Walking Through a Designed Binder for FliJ, Mutation by Mutation

The target was the flagellar protein FliJ from a Candidatus Fermentithermobacillaceae bacterium; the chain used may be only one domain of it. FliJ proteins belong to the machinery that exports the building blocks of the bacterial flagellum.

Target sequence: MKKFEFPLERVLEIRRLHKMLAEEKLGEAQRNENAVKSRLNAAREAREEAAREMRSALSGRLDSQLMKSMMRFSESIDNEIFRHTTDLKAKSEITRKAREVAIRRTQEERALEKHRENKLREYMEAFWWEQAKALDEIGADRFLRAKER

The site lay on two target helices and the loop joining them. The first helix contributed residues between Ala35 and Gly60, the loop Arg61, Leu62 and Asp63, and the second helix residues between Gln65 and Arg83. The surface was mixed: Leu62, Leu66, Met70 and Phe73 were greasy, Ala42, Ala57 and Gly60 were small, and Glu45, Glu49, Glu53 and Glu80 were acidic, with Arg39, Arg72 and Arg83 adding positive charge.

The binder was a 70-residue miniprotein. Each round mutated the best design so far, the incumbent.

Starting binder: SDLMEEILSLLPPDQRESIEKFFQSIMDYIKKLDEKGKNGNDGIKEFAKSMRRNFPAFKRDLLKSLKKKQ

Modelled complex:
């Protein structure tokens, strides 16, 4: 009985590679997205801290020049938040697309893995059938030889 | 430090405590960002760099404005 050979083994190897490359691209996209999320969260925390301290300072009487300067500083933080929010949307879209590809490659790879599993099962069933048939022939031959004694 | 002390000296006395507290709060937050950034978060490192540029720039602009009133 010949050894098991899967006709689409090379195609399966290529699908495994495509899956692995897609997973690598998704990981890179996720890392980039997470970095922007962390920057955005830090900017939001700074804005909340600045706003809290500004409210405390404004409860007293402040010079109009000082108020303008503090408001410009707060606006610089708001501009950071706007830039990071826009960047996050771009990074999230890249992650979404990379995830769709990774899912597709995984499904393609798994479908062929299942086909290989089915072919291996068919091969094993044929192998055991041949072994059982060979054992029956050995037993019948031994029986016949024993009787000729 | 030197820049903050100069700004405070040009403010009316009743505003100094509030503004000093505001400056200290922002400086403390930047220090907090530095500690978080040491743990390898590139996004926090970059925001900390931005704040280290923007906060001193804000203080210099404020000082310039206060000196014009003198």
């Amino acid at each position: 009985m010949k050894k098991f050979e899967f006709p689409l083994e090379r195609v399966l190897e290529i699908r495994r590679l495509h899956k692995m490359l897609a997973e690598e691209k998704l990981g890179e996209a996720q890392r980039n997205e997470n970095a922007v999320k962390s920057r955005l969260n830090a900017a939001r925390e700074a804005r909340e801290e600045a706003a809290r301290e500004m409210r405390s300072a404004l409860s007293g009487r402040l010079d109009s020049q000082l108020m303008k300067s503090m408001m410009r500083f707060s606006e610089s933080i708001d501009n950071e938040i706007f830039r990071h929010t826009t960047d996050l949307k771009a990074k999230s879209e890249i992650t979404r697309k990379a995830r769709e590809v990774a899912i597709r490659r995984t499904q393609e790879e798994r479908a062929l893995e299942k086909h290989r599993e089915n072919k291996l099962r068919e091969y094993m069933e044929a192998f055991w059938w041949e072994q059982a048939k060979a054992l029956d022939e050995i037993g019948a031959d031994r029986f016949l030889r024993a009787k000729e004694r | 430090s030197d820049l903050m002390e100069e700004i405070l000296s040009l403010l009316p006395p009743d505003q100094r405590e509030s503004i000093e507290k505001f400056f200290q709060s922002i400086m403390d937050y930047i220090k907090k960002l530095d500690e978080k950034g040491k743990n390898g978060n590139d996004g926090i490192k970059e925001f900390a760099k931005s704040m280290r540029r923007n906060f001193p720039a804000f203080k210099r602009d404020l000082l310039k404005s206060l000196k014009k009133k003198q």

The structures were computed, not measured, and so was every reported effect, which rested on how a structure prediction model scored the interface. The model did not place the starting binder on the target with confidence, so its contacts could not be trusted.

Round 1. The mutation was isoleucine 44 to threonine, near the start of the binder's third helix. The mutant was expected to be a weaker binder, and the incumbent stayed. Threonine is smaller and more polar than isoleucine, but neither version had a trustworthy pose, so no contact could explain the drop.

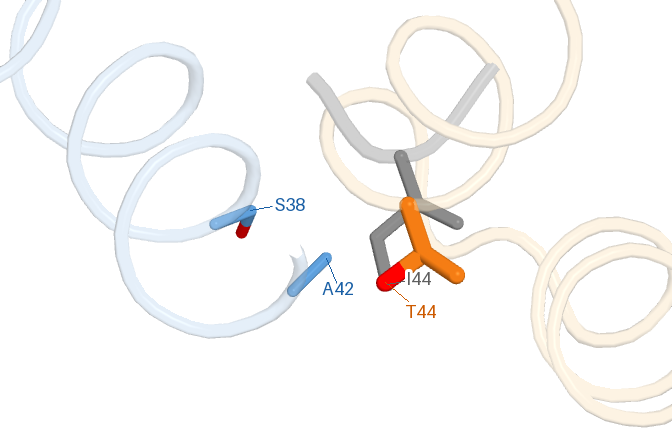
Isoleucine 44 to threonine, with the old side chain in gray, the new one in orange, and the target's Ser38 and Ala42 in blue. Only one of the repeated predictions is pictured each time, with dashes for its possible hydrogen bonds; only those that persist from model to model count as bonds in the text.

Round 2. Two mutations in the third helix came together: phenylalanine 47 to tyrosine and phenylalanine 58 to leucine. The pair was expected to make a weaker binder and was dropped. One change added a hydroxyl and the other removed an aromatic ring. Without a reliable pose before or after, the loss could not be assigned to either.

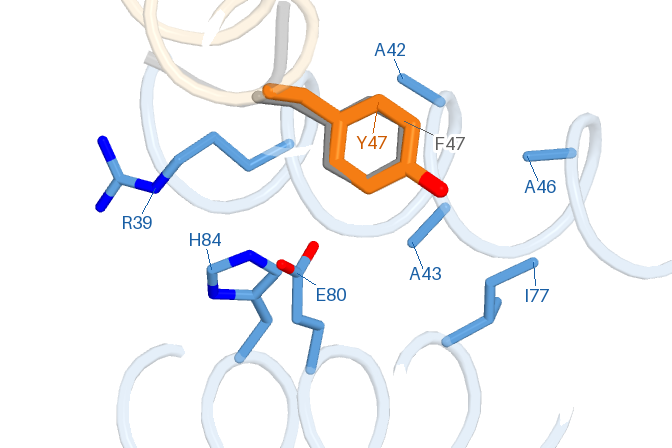
Phenylalanine 47 to tyrosine, shown with the target's Arg39, Ala42, Ala43, Ala46, Ile77, Glu80 and His84.

Round 3. Glycine 43 to phenylalanine was combined with serine 50 to glutamate, both in the third helix. Again the double mutant was predicted to bind less strongly, and the incumbent was kept. A bulky ring and a negative charge had arrived at once, and the uncertain poses gave no way to tell which mattered.

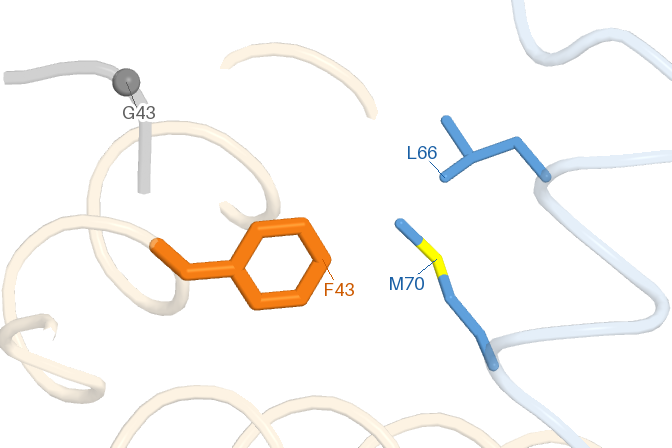
Glycine 43 to phenylalanine, with the old binder laid onto the new pose and the target's Leu66 and Met70 drawn.

Round 4. Isoleucine 44 was mutated again, this time to valine. Predicted binding was about as strong as before, so the incumbent did not change. Valine is only slightly smaller than isoleucine and just as greasy, which may be why little changed, though there was still no dependable pose to check.

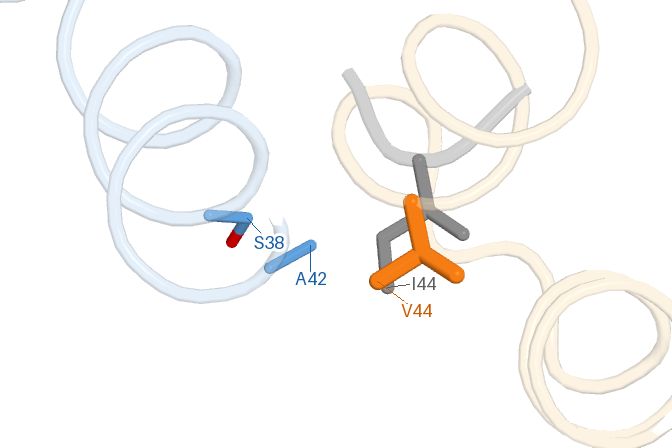
Isoleucine 44 to valine, with the target's Ser38 and Ala42.

Round 5. Serine 18 to isoleucine, in the second helix, was paired with proline 56 to glutamate, in the third. The double mutant was expected to be a far stronger binder and became the incumbent, now with a confident pose. Isoleucine 18 packed against the target's Ala57, Gly60 and Leu62, a greasy contact that serine is poorly suited to make. Glutamate 56 held no steady contact with the target, but because the two arrived together, the gain could not be divided between them.

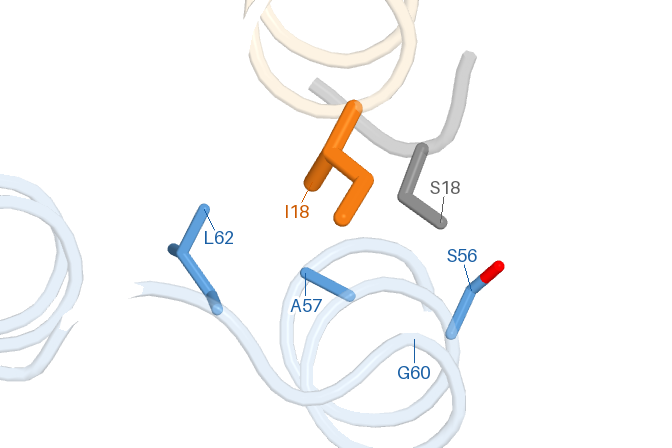
Serine 18 to isoleucine, beside the target's Ser56, Ala57, Gly60 and Leu62.

Round 6. The new isoleucine 18 was mutated to tryptophan. This was expected to be a far weaker binder, and isoleucine stayed. Isoleucine had rested on the target's Ala57, Gly60 and Leu62; with tryptophan the confident pose was gone. Tryptophan is also greasy, so its much greater size is the likelier problem.

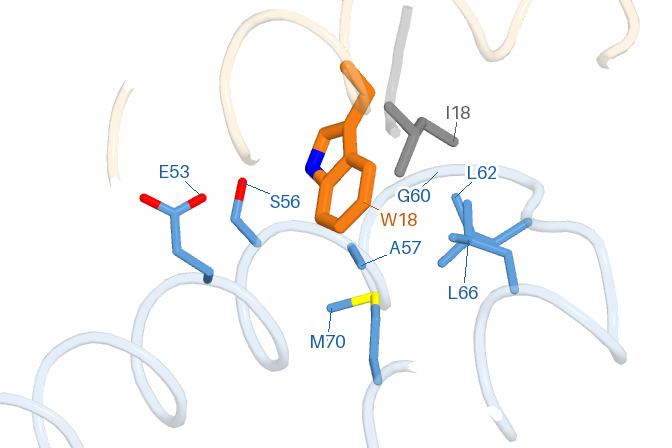
Isoleucine 18 to tryptophan, with the target's Glu53, Ser56, Ala57, Gly60, Leu62, Leu66 and Met70.

Round 7. Leucine 33 to phenylalanine, in the second helix, was tried with isoleucine 44 to threonine. The combination was predicted to be a weaker binder and was not kept. Phenylalanine 33 packed on the target's Ala42, which leucine had only grazed, while threonine 44 lost most of isoleucine's packing on Ser38. Elsewhere, a salt bridge to the target's Glu45 passed from the binder's Lys36 to its Lys32, and Met51 began packing on Phe73. These mixed contacts did not explain the decline.

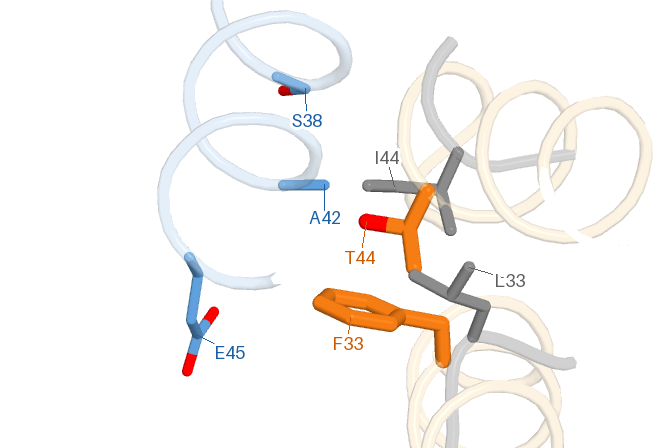
Leucine 33 to phenylalanine and isoleucine 44 to threonine, with the target's Ser38, Ala42 and Glu45.

Round 8. The mutations were isoleucine 19 to histidine, in the second helix, and glutamate 46 to alanine, in the third. Together they were expected to give a much weaker binder, so neither was carried forward. Isoleucine 19 had packed on the target's Leu62 and Leu66, and glutamate 46 had made slight contact with Arg39. The confident pose disappeared. Placing a polar ring against two leucines may have contributed, but the pair was never separated.

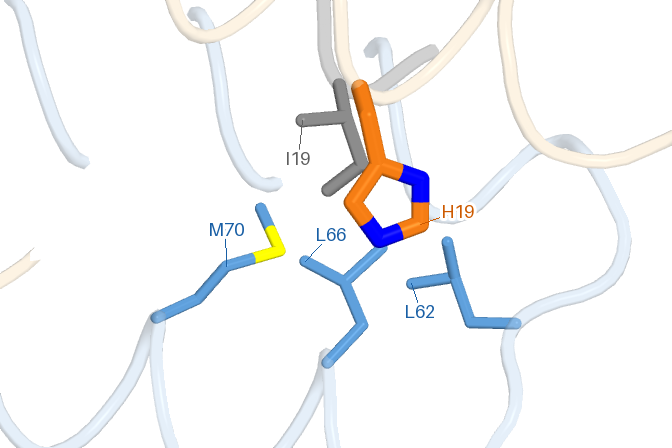
Isoleucine 19 to histidine, facing the target's Leu62, Leu66 and Met70.

Round 9. Glutamine 15 to methionine, in the second helix, was joined by isoleucine 44 to leucine. Predicted binding fell steeply, and the incumbent held. Glutamine 15 had packed on the target's Leu62, Asp63 and Leu66, and its side chain had hydrogen-bonded to the backbone of Asp63. Isoleucine 44 had packed on Ser38. No confident pose survived. Methionine's side chain is a poor substitute for glutamine's in hydrogen bonding, which may be part of the reason.

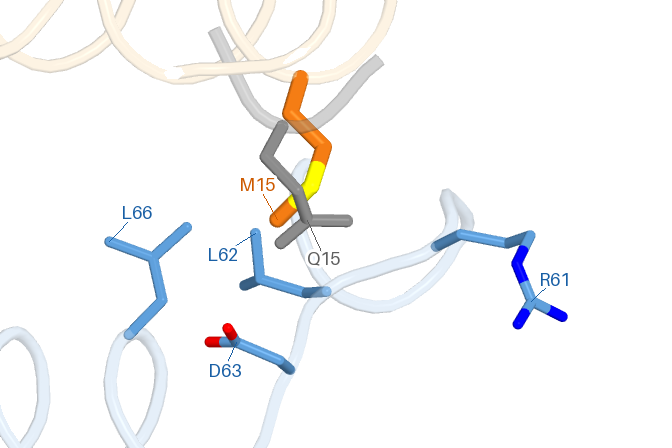
Glutamine 15 to methionine, with the target's Arg61, Leu62, Asp63 and Leu66.

Round 10. Glutamine 15 was changed to tyrosine alongside isoleucine 26 to valine, both in the second helix. The result was expected to be a far weaker binder, and both mutations were discarded. The incumbent's glutamine made the packing and hydrogen-bond contacts just described, while isoleucine 26 packed on the target's Phe73. Confidence in the pose was lost. Tyrosine can still hydrogen-bond, so its bulk is a more plausible difficulty, although the valine may also have played a part.

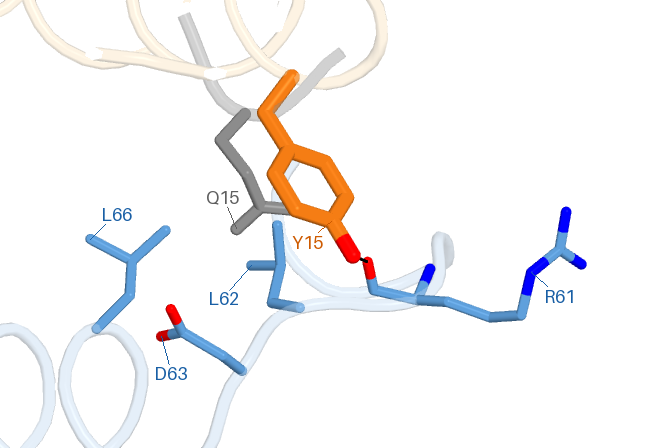
Glutamine 15 to tyrosine, with the target's Arg61, Leu62, Asp63 and Leu66.

Round 11. Leucine 66, near the end of the binder's third helix, became proline. The mutant was expected to bind about as strongly as the incumbent, which remained in place. The binder's leucine 66 had only grazed the target's Leu66, and proline made an equally slight contact with Gln65. The binder's Leu62 moved its packing from the target's Leu66 to Ser69, and the salt bridge between the binder's Lys69 and the target's Asp63 was lost. A side chain with so little contact probably had little to lose.

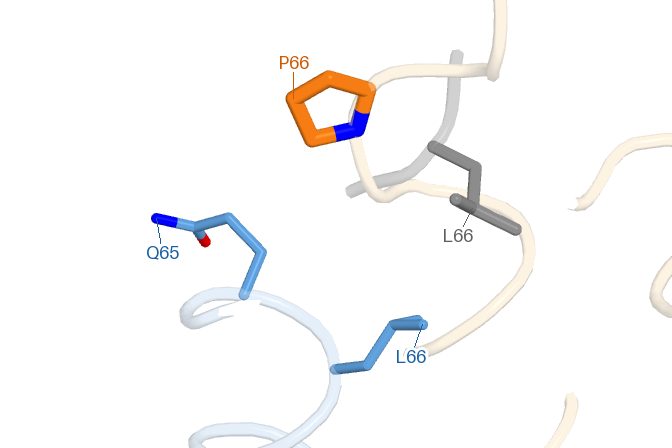
Leucine 66 to proline, with the target's Gln65 and Leu66.

Round 12. Phenylalanine 58, in the third helix, was mutated to glutamate. A far weaker binder was predicted, and phenylalanine was retained. Its ring had packed on the target's Ser69, Met70 and Phe73, and the glutamate version had no confident pose. A negative charge is a poor match for the greasy Met70 and Phe73, the likely cause here.

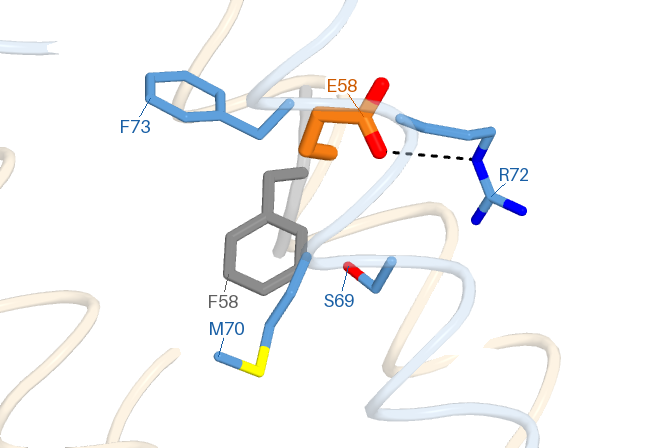
Phenylalanine 58 to glutamate, with the target's Ser69, Met70, Arg72 and Phe73.

Round 13. Serine 65, late in the third helix, became isoleucine. The mutant was expected to be a stronger binder and replaced the incumbent. Serine had made only slight contact with the target's Ser69 and Arg72; isoleucine packed on Gln65 and Leu66. The binder's Asn54 gained a hydrogen bond to Ser76, while its Leu11, Gln15 and Ile19 gave up packing on Leu66. The larger greasy side chain probably outweighed those losses.

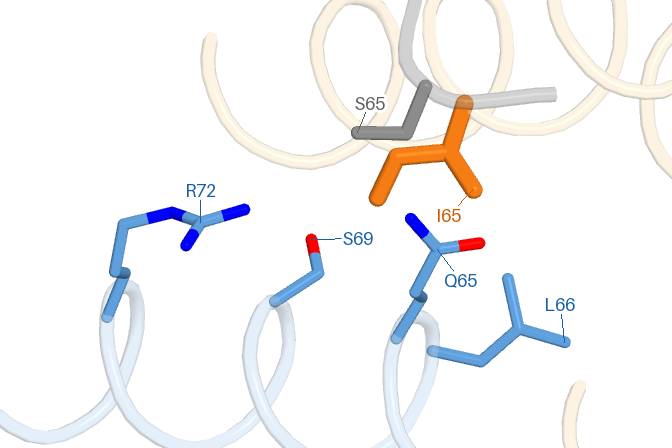
Serine 65 to isoleucine, with the target's Gln65, Leu66, Ser69 and Arg72.

Round 14. Phenylalanine 22, in the second helix, was changed to tryptophan. This was expected to be a far weaker binder, and the incumbent was kept. Tryptophan still packed on the target's Glu53, Met70 and Phe73 but lost Ala50. Hydrogen bonds from the binder's Ser25 to Glu49, Tyr29 to Glu45 and Asp61 to Ser69 also vanished, despite new packing by Leu11 and Gln15 on Leu66 and by Met51 on Phe73. The larger ring may have disturbed its surroundings.

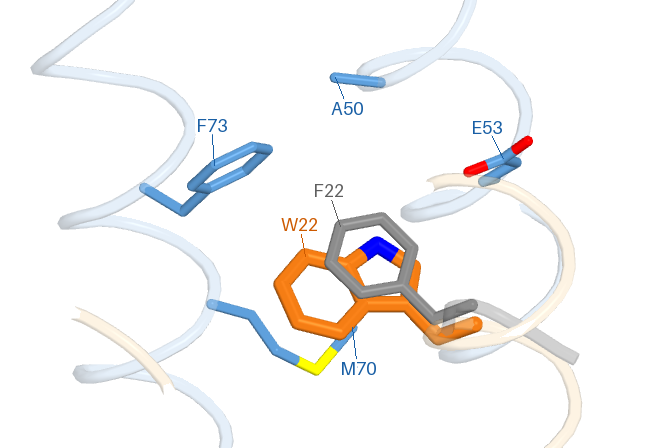
Phenylalanine 22 to tryptophan, with the target's Ala50, Glu53, Met70 and Phe73.

Round 15. Glutamine 15 to methionine returned, now with phenylalanine 55 to histidine in the third helix. The pair was predicted to bind far more weakly and was rejected. In this incumbent, glutamine 15 was seen only packing on the target's Leu62, and phenylalanine 55 made slight contact with Phe73. The confident pose was lost, and such modest contacts did not account for so large a fall.

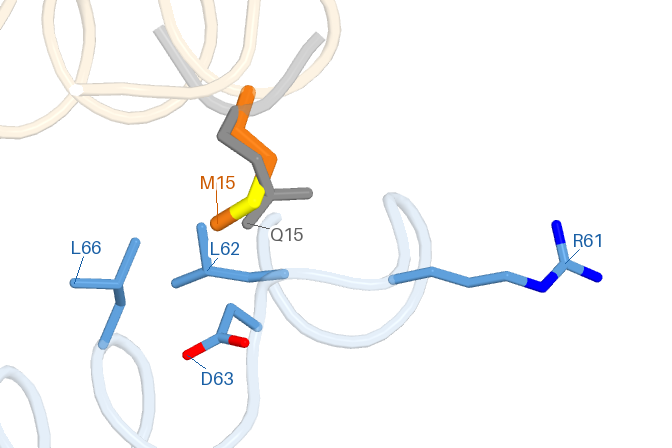
Glutamine 15 to methionine, laid onto the earlier design's pose, with the target's Arg61, Leu62, Asp63 and Leu66.

Round 16. Isoleucine 18 was tested as glutamate. Expected binding was far weaker, so isoleucine stayed. Glutamate kept the contact with the target's Leu62 but lost Ala57 and Gly60. The hydrogen bond from the binder's Tyr29 to Glu45 and the packing of the binder's Leu66 on the target's Leu66 went too. A charged side chain probably suited this greasy contact poorly.

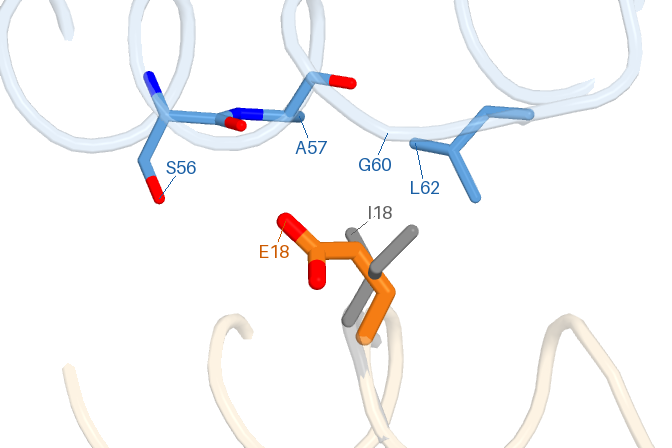
Isoleucine 18 to glutamate, with the target's Ser56, Ala57, Gly60 and Leu62.

Round 17. Leucine 33 to phenylalanine came back, paired with asparagine 54 to lysine in the third helix. The double mutant was expected to be a stronger binder and became the incumbent. Phenylalanine 33 packed on the target's Ala42. Lysine 54 kept asparagine's packing on Phe73 and Ser76, added Ile77, and exchanged a hydrogen bond with Ser76 for a salt bridge with Glu80, though it sat near the like-charged Arg83. The binder's Lys32 also paired with Glu45. Opposite charges probably helped, but the two mutations were not tested apart.

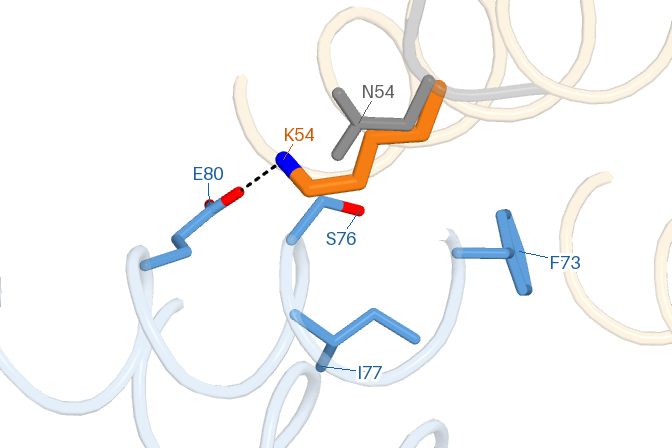
Asparagine 54 to lysine, with the target's Phe73, Ser76, Ile77 and Glu80.

Round 18. Isoleucine 44 to threonine was combined with serine 50 to arginine, both in the third helix. The double mutant was expected to be a far weaker binder, and neither change was kept. Threonine 44 lost the packing on the target's Ser38. Arginine 50 replaced serine's hydrogen bond to Glu80 with a salt bridge but came close to Arg83, and the binder's Phe47 stopped packing on Arg39 and Glu80. Added positive charge near Arg83 may have cost more than the salt bridge returned.

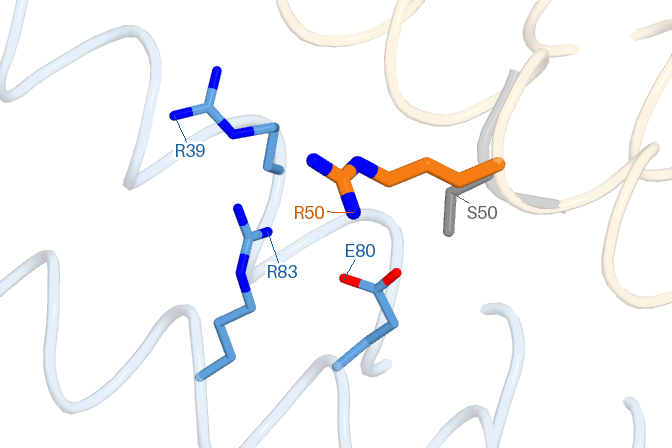
Serine 50 to arginine, with the target's Arg39, Glu80 and Arg83.

Round 19. Isoleucine 44 to threonine was then tested alone. It was expected to bind about as strongly as the incumbent, which was left unchanged. Packing on the target's Ser38 shrank to a slight contact, so this contact probably mattered little. The result also suggests that the previous round's steep fall needed arginine 50, alone or in combination.

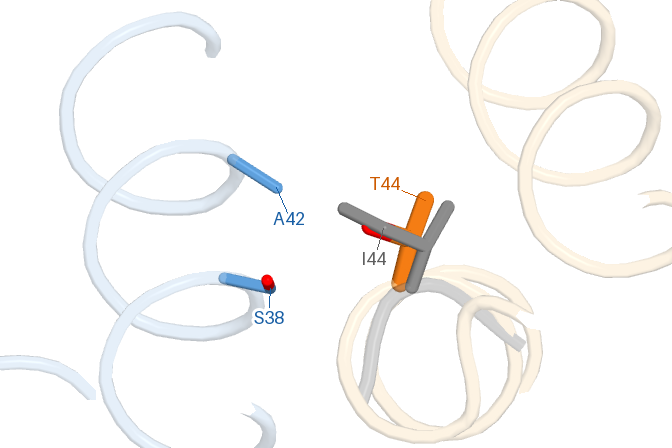
Isoleucine 44 to threonine, with the target's Ser38 and Ala42.

The best design overall was the incumbent from round 17. It carried five mutations: serine 18 to isoleucine, leucine 33 to phenylalanine, asparagine 54 to lysine, proline 56 to glutamate and serine 65 to isoleucine. It had a confident predicted interface and was expected to be a far stronger binder than the starting design.

Final binder: SDLMEEILSLLPPDQREIIEKFFQSIMDYIKKFDEKGKNGNDGIKEFAKSMRRKFEAFKRDLLKILKKKQ

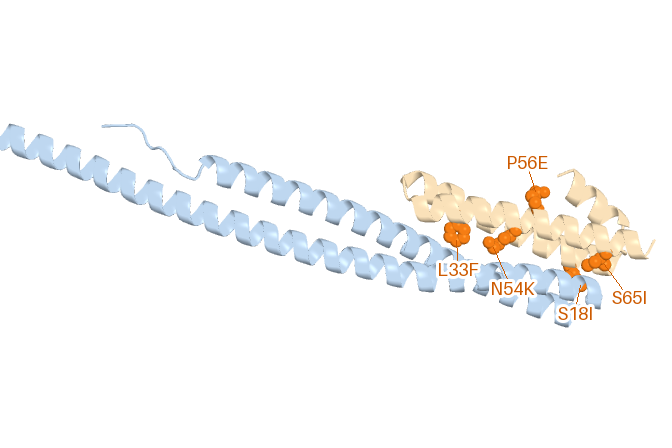
The whole final complex, with the target in pale blue, the binder in pale orange, and the side chains that differ from the start as orange spheres.

What this target wants from a binder

The predictions favored a greasy core of fitted size. Position 18 wanted a medium-sized side chain such as isoleucine against the target's Ala57, Gly60 and Leu62; tryptophan and glutamate were both far worse. Phenylalanine suited position 22, where tryptophan failed, and position 58, where glutamate failed, beside Met70 and Phe73. Isoleucine 65 added useful packing near Leu66.

Glutamine 15 was best left alone: methionine and tyrosine both came with large predicted losses, though always alongside another mutation. Isoleucine 19 also packed on Leu62, but its only replacement was tested in a pair.

Around this core, the predictions favored charges that complement the target's. Lysines 32 and 54 faced Glu45 and Glu80, and aspartate 61 faced Arg72. The benefit of lysine 54 remains tied to phenylalanine 33, which was in a losing pair before it was in a winning one. Small, polar serine 50 looked preferable to arginine, so extra positive charge near Arg83 is best avoided.

Positions 44 and 66 looked more forgiving. Threonine 44 was worse in the starting design but made little difference in the final one, and proline 66 was neutral when tried. Effort is better spent protecting the greasy core and matching the acidic residues around it.